The starting design is a nanobody directed at a SWIM-type domain-containing protein from Sulfolobaceae.

Target sequence: MLYVSRNGKVRINYLKREDSLLIAKGEVASSSKPNVFHKVEIVYSFEKKYLIRGSCDCEISSFYGICKHQLMLLYVSLRARKKISKTL

Starting nanobody: QVQLQESGGGLVQSGGSLRLSCAASRNLSDALMMGWYRQAPGNQRELVASITFIGQINYVDSVKGRFTISRDIAENTVYLQMNSLNPEDTAVYYCKGMWPEDGLVPDYWGKGTQVTVSS

Predicted starting complex, target first:
Amino acid sequence: MLYVSRNGKVRINYLKREDSLLIAKGEVASSSKPNVFHKVEIVYSFEKKYLIRGSCDCEISSFYGICKHQLMLLYVSLRARKKISKTL
Amino acid sequence: QVQLQESGGGLVQSGGSLRLSCAASRNLSDALMMGWYRQAPGNQRELVASITFIGQINYVDSVKGRFTISRDIAENTVYLQMNSLNPEDTAVYYCKGMWPEDGLVPDYWGKGTQVTVSS
């Protein structure tokens, strides 16, 4: 586990940059269901400034493709990447 | 607590234009996503347009090329420019926002603004 947010609601298990792509995998707490975490994966392009791919086991992602948990993982990953990179 | 206030709705003739505004009580630079939804009588509320914190924009197919979502961070306002309106665009339009709060992402909704397009 590479990173856990201050209150444990976001957990990053994999974070890697390959050329212009940021690949992140982690778990994001449900906003509506206590003690439920969603498994989330994303691929973000720095070049296109675009979330190319994403998956989440939440109901919204299954129906609409992009969900708040994917966005939250991306948000935290972009901030954590700077912190992890500075330490490494 | 976030307050979202829509404005700019009204009656317009087919082919006309309207610009909706959504003023937010919280910093837009911190929002993960802002979006416009609409609901016509007898239908479910549907996504119209969204813009994420990374600038990624999405539209429902029926409005592509006619509607433009934008935001002004300094004014803390999200806009929906609606051109070439037709009667099928008649609906109550709602602003939605999502801000991260302690690792969670609660949804916030405005009260809506009516858009009526006459033939």

Numbering runs sequentially along each chain, without an antibody scheme. The binder's Leu32 in CDR1, Phe53 in CDR2 and Pro100 in CDR3 rest on a target helix bearing Leu71, Met72, Leu74, Tyr75 and Leu78. Its Ile54 and Gln56 reach the neighboring strands, while its Asp102 and Asp107 form salt bridges with the target's Arg6 and Lys68.

All structures and effects on binding here are computed estimates, untested by experiment. Each candidate is built on the current lead and compared with it, beginning with the starting design.

## Positions 32 and 53

Does changing leucine 32 to phenylalanine and phenylalanine 53 to tyrosine make a weaker or stronger partner for the target?

Prediction: Much weaker, it appears. Both original residues lie against the target helix, sharing its Tyr75. The candidate has no reliable modeled placement; extra bulk may crowd this patch.

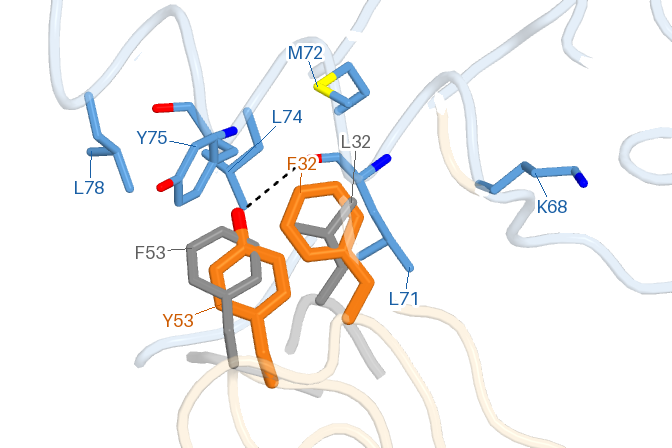
Leucine 32 to phenylalanine and phenylalanine 53 to tyrosine near target Leu71 and Tyr75, with old side chains gray, new ones orange and target residues blue. Dashes in these pictures mark polar contacts in a single prediction; the discussion ignores those that don't recur across predictions.

## Positions 32 and 105

What do you think: do leucine 32 to isoleucine and valine 105 to isoleucine leave the target bound more firmly?

Prediction: No, far less firmly. The binder's Val105 normally touches target Lys68 and Met72, and Leu32 shares Met72. Both changes preserve hydrophobicity, yet no convincing complex emerges, so shape may matter.

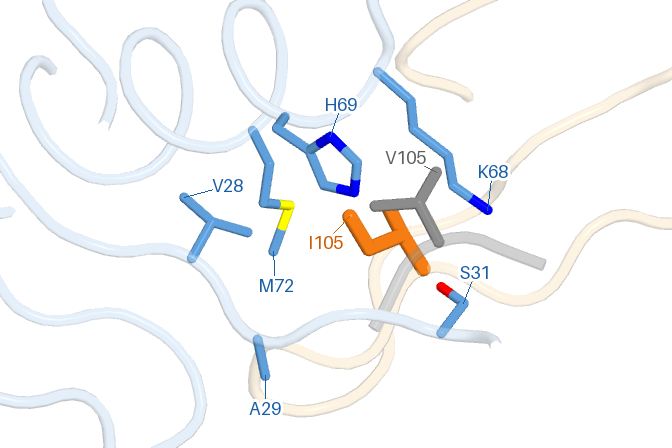
Valine 105 to isoleucine beside target Ser31, Lys68 and Met72.

## Positions 100 and 105

Suppose we change proline 100 to isoleucine and valine 105 to aspartate. Does the binder become poorer?

Prediction: Yes, poorer. Ile100 keeps proline's contacts with target Met72 and Tyr75, but Asp105 only grazes target Lys68, losing the backbone hydrogen bond and the Met72 contact. The binder's Asp107 salt bridge and Met33 contact also disappear. Charge seems a poor replacement for valine's nonpolar surface.

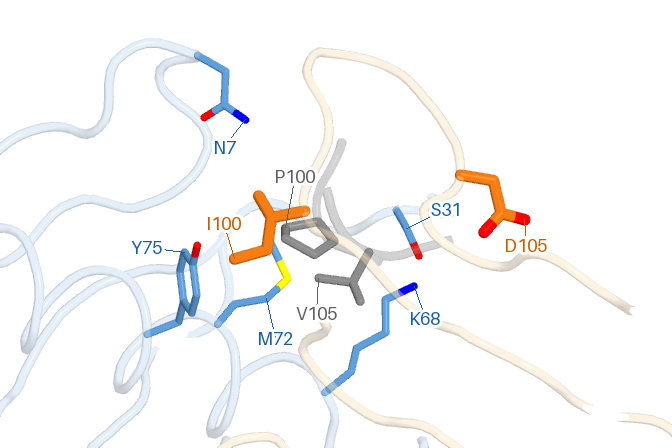
Proline 100 to isoleucine and valine 105 to aspartate near target Lys68, Met72 and Tyr75.

## Positions 32 and 53 again

With leucine 32 to tyrosine and phenylalanine 53 to glutamate, is the partnership weaker or stronger?

Prediction: Much weaker. The model cannot place this candidate with confidence. Phe53 normally covers target Leu74, Tyr75 and Leu78, where burying a carboxylate would probably be costly.

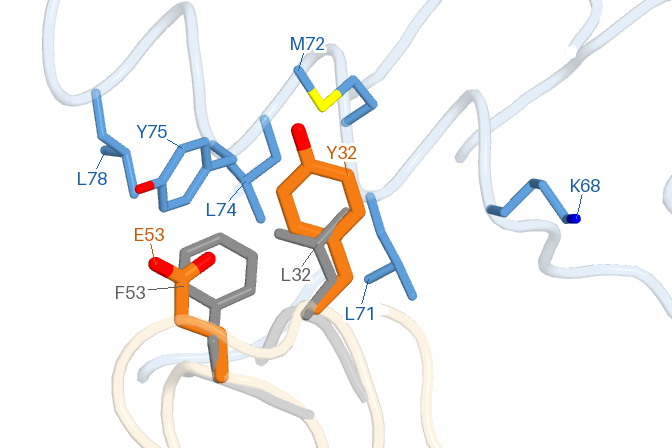
Leucine 32 to tyrosine and phenylalanine 53 to glutamate, laid onto the earlier design's pose near target Leu71, Leu74 and Tyr75.

## Positions 32 and 52

Is the target held more firmly after changing leucine 32 to phenylalanine and threonine 52 to leucine?

Prediction: No, far less firmly. Both original residues touch target Leu71, and enlarging them together leaves no dependable binding arrangement. Crowding is plausible, though neither change is tested alone.

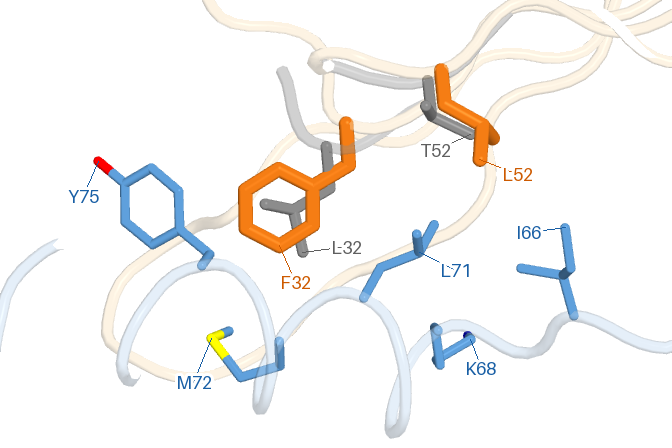
Leucine 32 to phenylalanine and threonine 52 to leucine around target Leu71.

## Positions 52, 98 and 104

Suppose we change threonine 52 to leucine, methionine 98 to tryptophan and leucine 104 to glutamate. Is this a poorer binder?

Prediction: No, a better one. Leu52 keeps the contact with target Leu71, Trp98 reaches Leu71 as well as Lys68, and Glu104 turns a nonpolar contact with target Lys9 into a salt bridge. These gains may outweigh the binder's Met33 leaving Leu71 and its Pro100 leaving Tyr75. The changes share the credit, and this becomes the current lead.

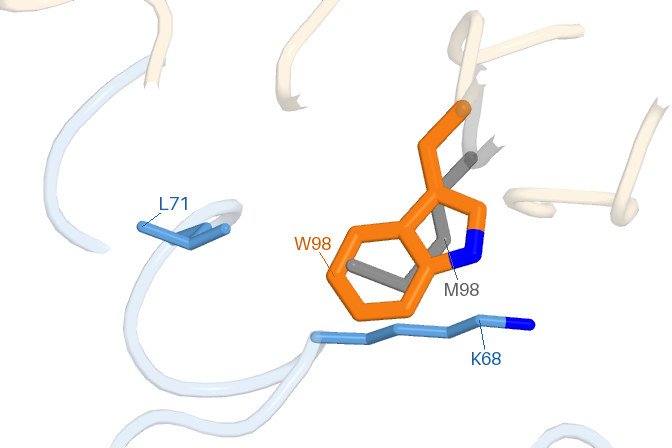
Methionine 98 to tryptophan beside target Lys68 and Leu71.

## Positions 54 and 102

Do isoleucine 54 to glutamine and aspartate 102 to tryptophan make a weaker or stronger partner?

Prediction: Much weaker, it appears. In the lead, Ile54 nestles among target Tyr44, Tyr50 and Leu74, and Asp102's backbone hydrogen-bonds to target Asn7. No trustworthy placement survives, perhaps because a polar amide suits that hydrophobic cluster poorly.

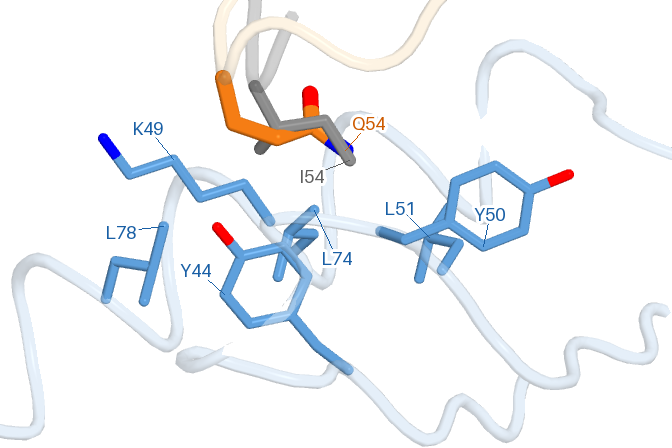
Isoleucine 54 to glutamine among target Tyr44, Tyr50 and Leu74.

## Positions 32 and 100

Would you expect leucine 32 to valine and proline 100 to leucine to tighten the hold?

Prediction: No, they loosen it greatly. Both original residues meet target Met72, and the candidate's position becomes uncertain. Valine has less reach, and losing proline may relax CDR3.

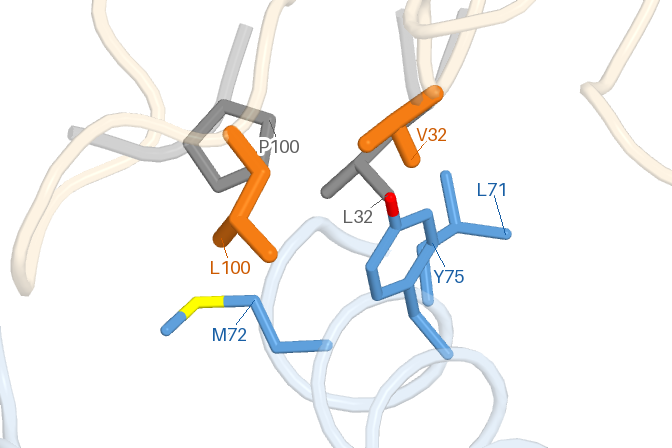
Leucine 32 to valine and proline 100 to leucine near target Leu71, Met72 and Tyr75.

## Positions 99 and 104

Suppose we change tryptophan 99 to phenylalanine and glutamate 104 to leucine. Does binding suffer?

Prediction: No, it improves. Neither ring at 99 steadily touches the target. Leu104 trades the salt bridge to target Lys9 for contact with target Ser31, and the binder's Phe53 gains target Leu71. That bridge thus seems dispensable, although the contacts do not fully explain the gain. Both changes enter the current lead.

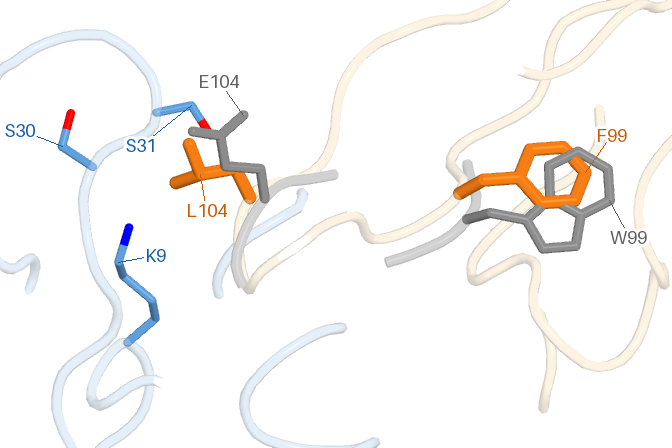
Glutamate 104 to leucine and tryptophan 99 to phenylalanine, with target Lys9, Ser30 and Ser31.

## Positions 32, 100 and 107

Is a candidate with leucine 32 to alanine, proline 100 to glycine and aspartate 107 to alanine weaker or stronger?

Prediction: Much weaker. These changes trim side chains that meet the target helix and remove the charge paired with its Lys68. No credible complex remains, plausibly because too much anchoring goes at once.

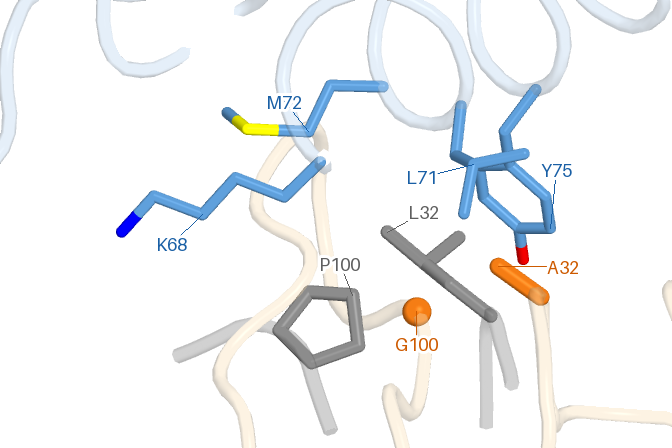
Leucine 32 to alanine and proline 100 to glycine near target Leu71, Met72 and Tyr75.

## Positions 30, 103 and 106

Do aspartate 30 to glutamate, glycine 103 to leucine and proline 106 to serine bind the target more firmly?

Prediction: No, less firmly. Position 30 makes no lasting contact either way. Leu103 brushes target Lys9 but loses glycine's faint contacts with Asn7 and Met72, and Ser106 loses a light touch on target Lys68. Such marginal contacts explain little; glycine and proline may instead be shaping CDR3.

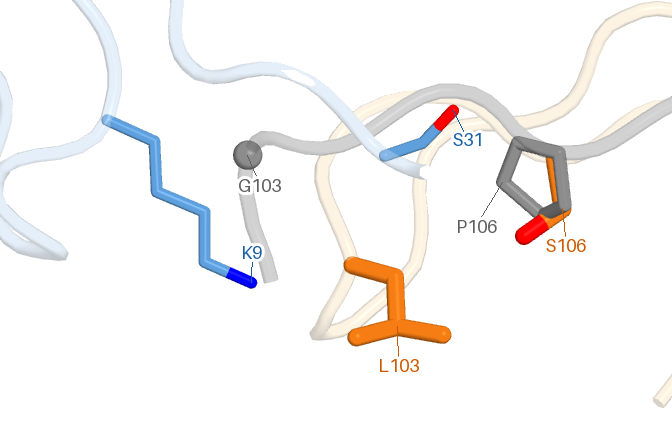
Glycine 103 to leucine and proline 106 to serine near target Lys9 and Ser31, with the old binder laid onto the new pose.

## Positions 102 and 105

Suppose we change aspartate 102 to tyrosine and valine 105 to isoleucine. Is the binder poorer?

Prediction: No, about as good as before. Tyr102 settles against target Asn7, which aspartate only skims. Ile105 preserves valine's interactions and adds a backbone hydrogen bond to target Ser31. Extra contacts need not bring an advantage, and the current lead stays.

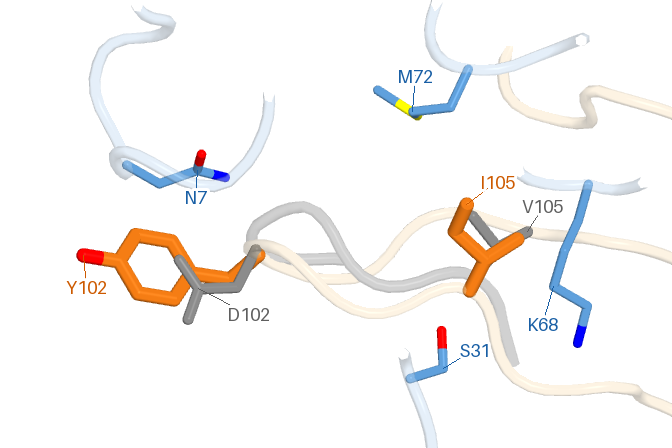
Valine 105 to isoleucine and aspartate 102 to tyrosine with target Asn7, Ser31, Lys68 and Met72.

## Positions 32 and 104

Do leucine 32 to tyrosine and leucine 104 to glycine weaken or strengthen the partnership?

Prediction: They appear to weaken it. Tyr32 still meets target Leu71, Met72 and Tyr75, but Gly104 scarcely reaches target Ser31, and the binder's Pro100 leaves Met72. A ring can evidently fit at 32, though it may displace CDR3, or glycine may loosen that loop.

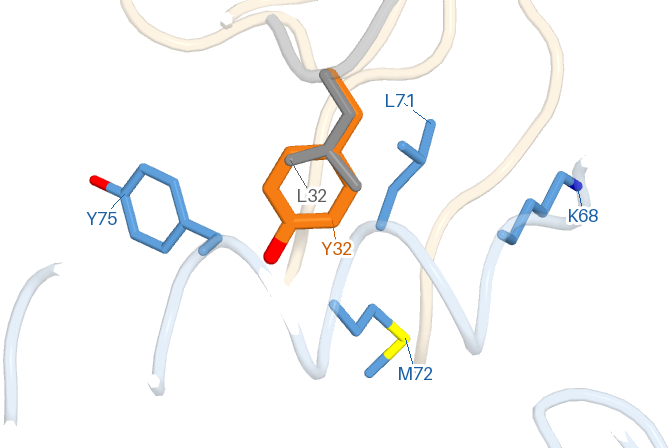
Leucine 32 to tyrosine against target Leu71, Met72 and Tyr75.

## Positions 32, 104 and 107

What about leucine 32 to isoleucine, leucine 104 to tyrosine and aspartate 107 to threonine: is the grip firmer?

Prediction: No, far less firm. Tyr104 retains target Ser31, but Ile32 loses target Tyr75, and Thr107 offers target Lys68 a hydrogen bond in place of a salt bridge. Reduced helix coverage and lost charge pairing could both contribute.

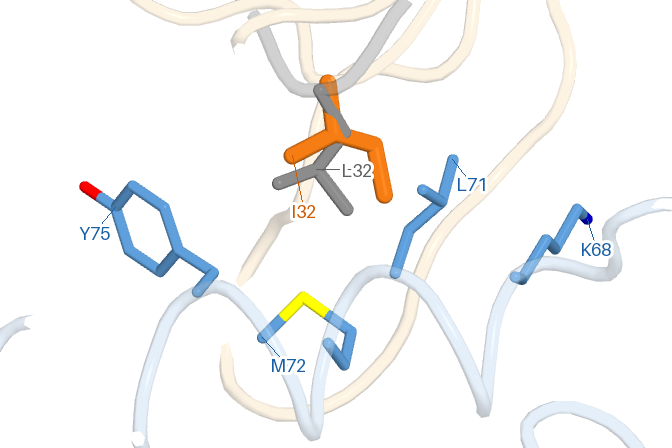
Leucine 32 to isoleucine beside target Leu71, Met72 and Tyr75.

## Positions 50 and 58

Suppose we change serine 50 to tryptophan and asparagine 58 to glycine in CDR2. Does the binder become poorer?

Prediction: No, better. Serine makes no steady contact, whereas Trp50 lies against Phe63 and Tyr64 in a target loop, and the binder's framework Val60 also gains Tyr64. Gly58 gives up a glancing contact with target Tyr50 and may make room for the ring. Burying this aromatic patch probably helps, and the pair joins the current lead.

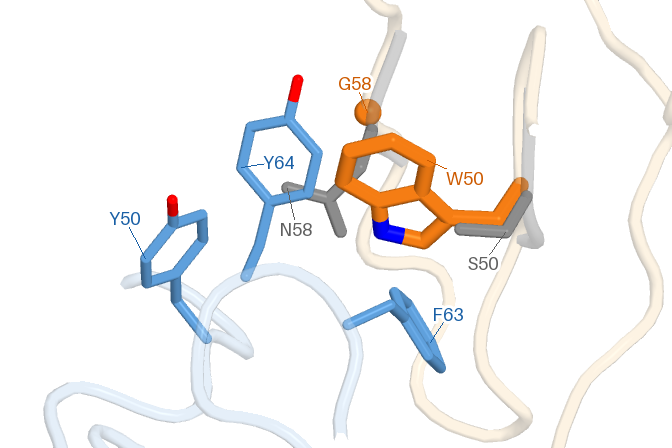
Serine 50 to tryptophan and asparagine 58 to glycine with target Tyr50, Phe63 and Tyr64.

## Positions 52, 54 and 103

With leucine 52 to isoleucine, isoleucine 54 to leucine and glycine 103 to valine, is the partner weaker or stronger?

Prediction: Much weaker, it appears. Ile52 keeps target Leu71, Leu54 exchanges target Tyr50 for Leu78, and Val103 remains peripheral. Meanwhile the binder's Phe53 loses Leu71 and its Pro100 loses Met72. Altered branching or a constrained CDR3 may unsettle the wider fit.

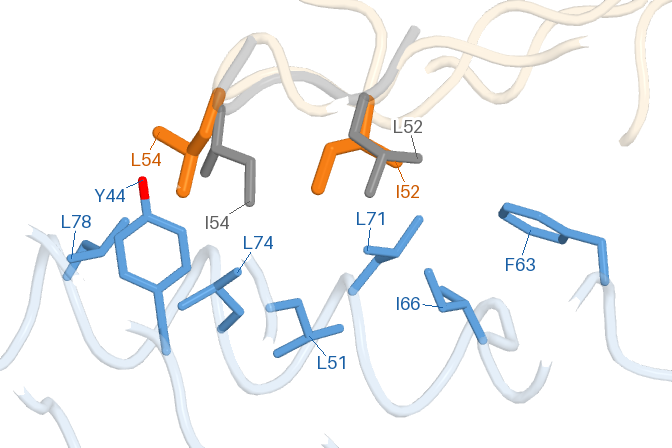
Isoleucine 54 to leucine and leucine 52 to isoleucine near target Tyr44, Leu71, Leu74 and Leu78.

## Positions 53 and 102

Do you expect phenylalanine 53 to tyrosine and aspartate 102 to leucine to hold the target more firmly?

Prediction: No, far less firmly. Tyr53 gains a hydrogen bond to the backbone of target Tyr75 but loses Leu71 and Leu78. Leu102 sheds aspartate's slight contacts with target Asn7 and Lys9. The new bond seemingly cannot repay the lost hydrophobic contact.

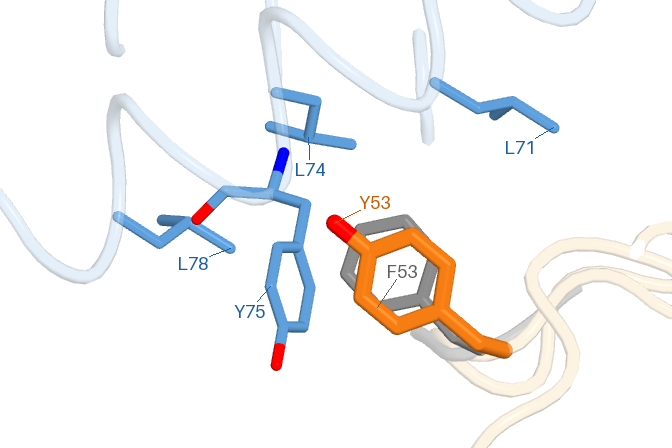
Phenylalanine 53 to tyrosine beside target Leu71, Leu74, Tyr75 and Leu78.

## Positions 50 and 104

Suppose we change tryptophan 50 to tyrosine and leucine 104 to histidine. Is the binder poorer?

Prediction: No, about as good. The binder's Tyr50 still covers target Phe63 and Tyr64, and His104 keeps target Ser31, although the binder's Val60 leaves Tyr64. Either ring seems adequate at 50, and the current lead stays.

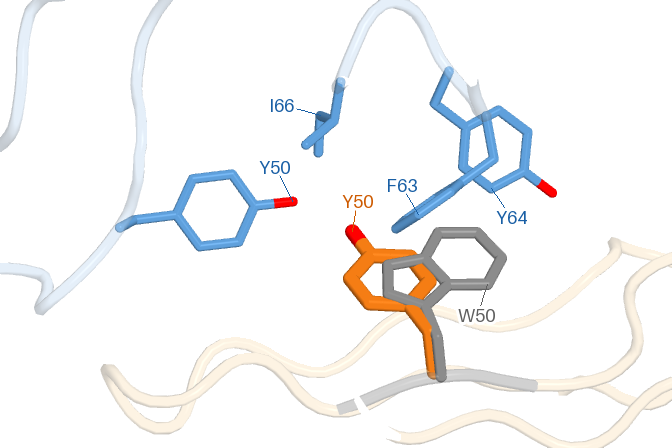
Tryptophan 50 to tyrosine beside target Phe63 and Tyr64.

## What this target wants

The best design carries serine 50 to tryptophan, threonine 52 to leucine, asparagine 58 to glycine, methionine 98 to tryptophan and tryptophan 99 to phenylalanine, with Leu104 restored. It is predicted to bind far better than the start, through a confidently modeled interface.

Final nanobody: QVQLQESGGGLVQSGGSLRLSCAASRNLSDALMMGWYRQAPGNQRELVAWILFIGQIGYVDSVKGRFTISRDIAENTVYLQMNSLNPEDTAVYYCKGWFPEDGLVPDYWGKGTQVTVSS

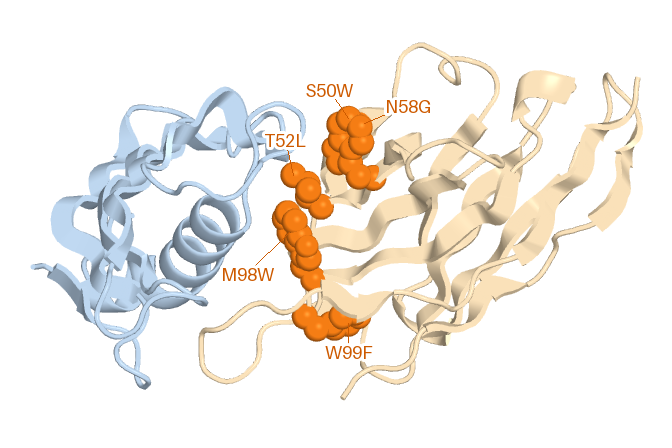
The whole final complex, target pale blue and binder pale orange, with side chains that differ from the start as orange spheres.

The predictions favor closely fitted hydrophobic coverage of the target helix by the binder's Leu32, Leu52, Phe53, Trp98 and Pro100, with Ile54 bridging to the strands. They also favor tryptophan or tyrosine at binder position 50, covering target Phe63 and Tyr64 alongside the binder's Met33 and Leu47. Target Lys68 is best served by the binder's Asp107 and a backbone hydrogen bond from valine or isoleucine at 105. Binder positions 102 and 104 appear more tolerant.

Because changes always come in groups, individual blame remains uncertain. Still, the predictions argue against replacing the binder's Leu32, Pro100 or Gly103, adding polarity at 53 or 54, putting a charge at 105, or removing it from 107. Even swaps between leucine and isoleucine deserve caution along this helix.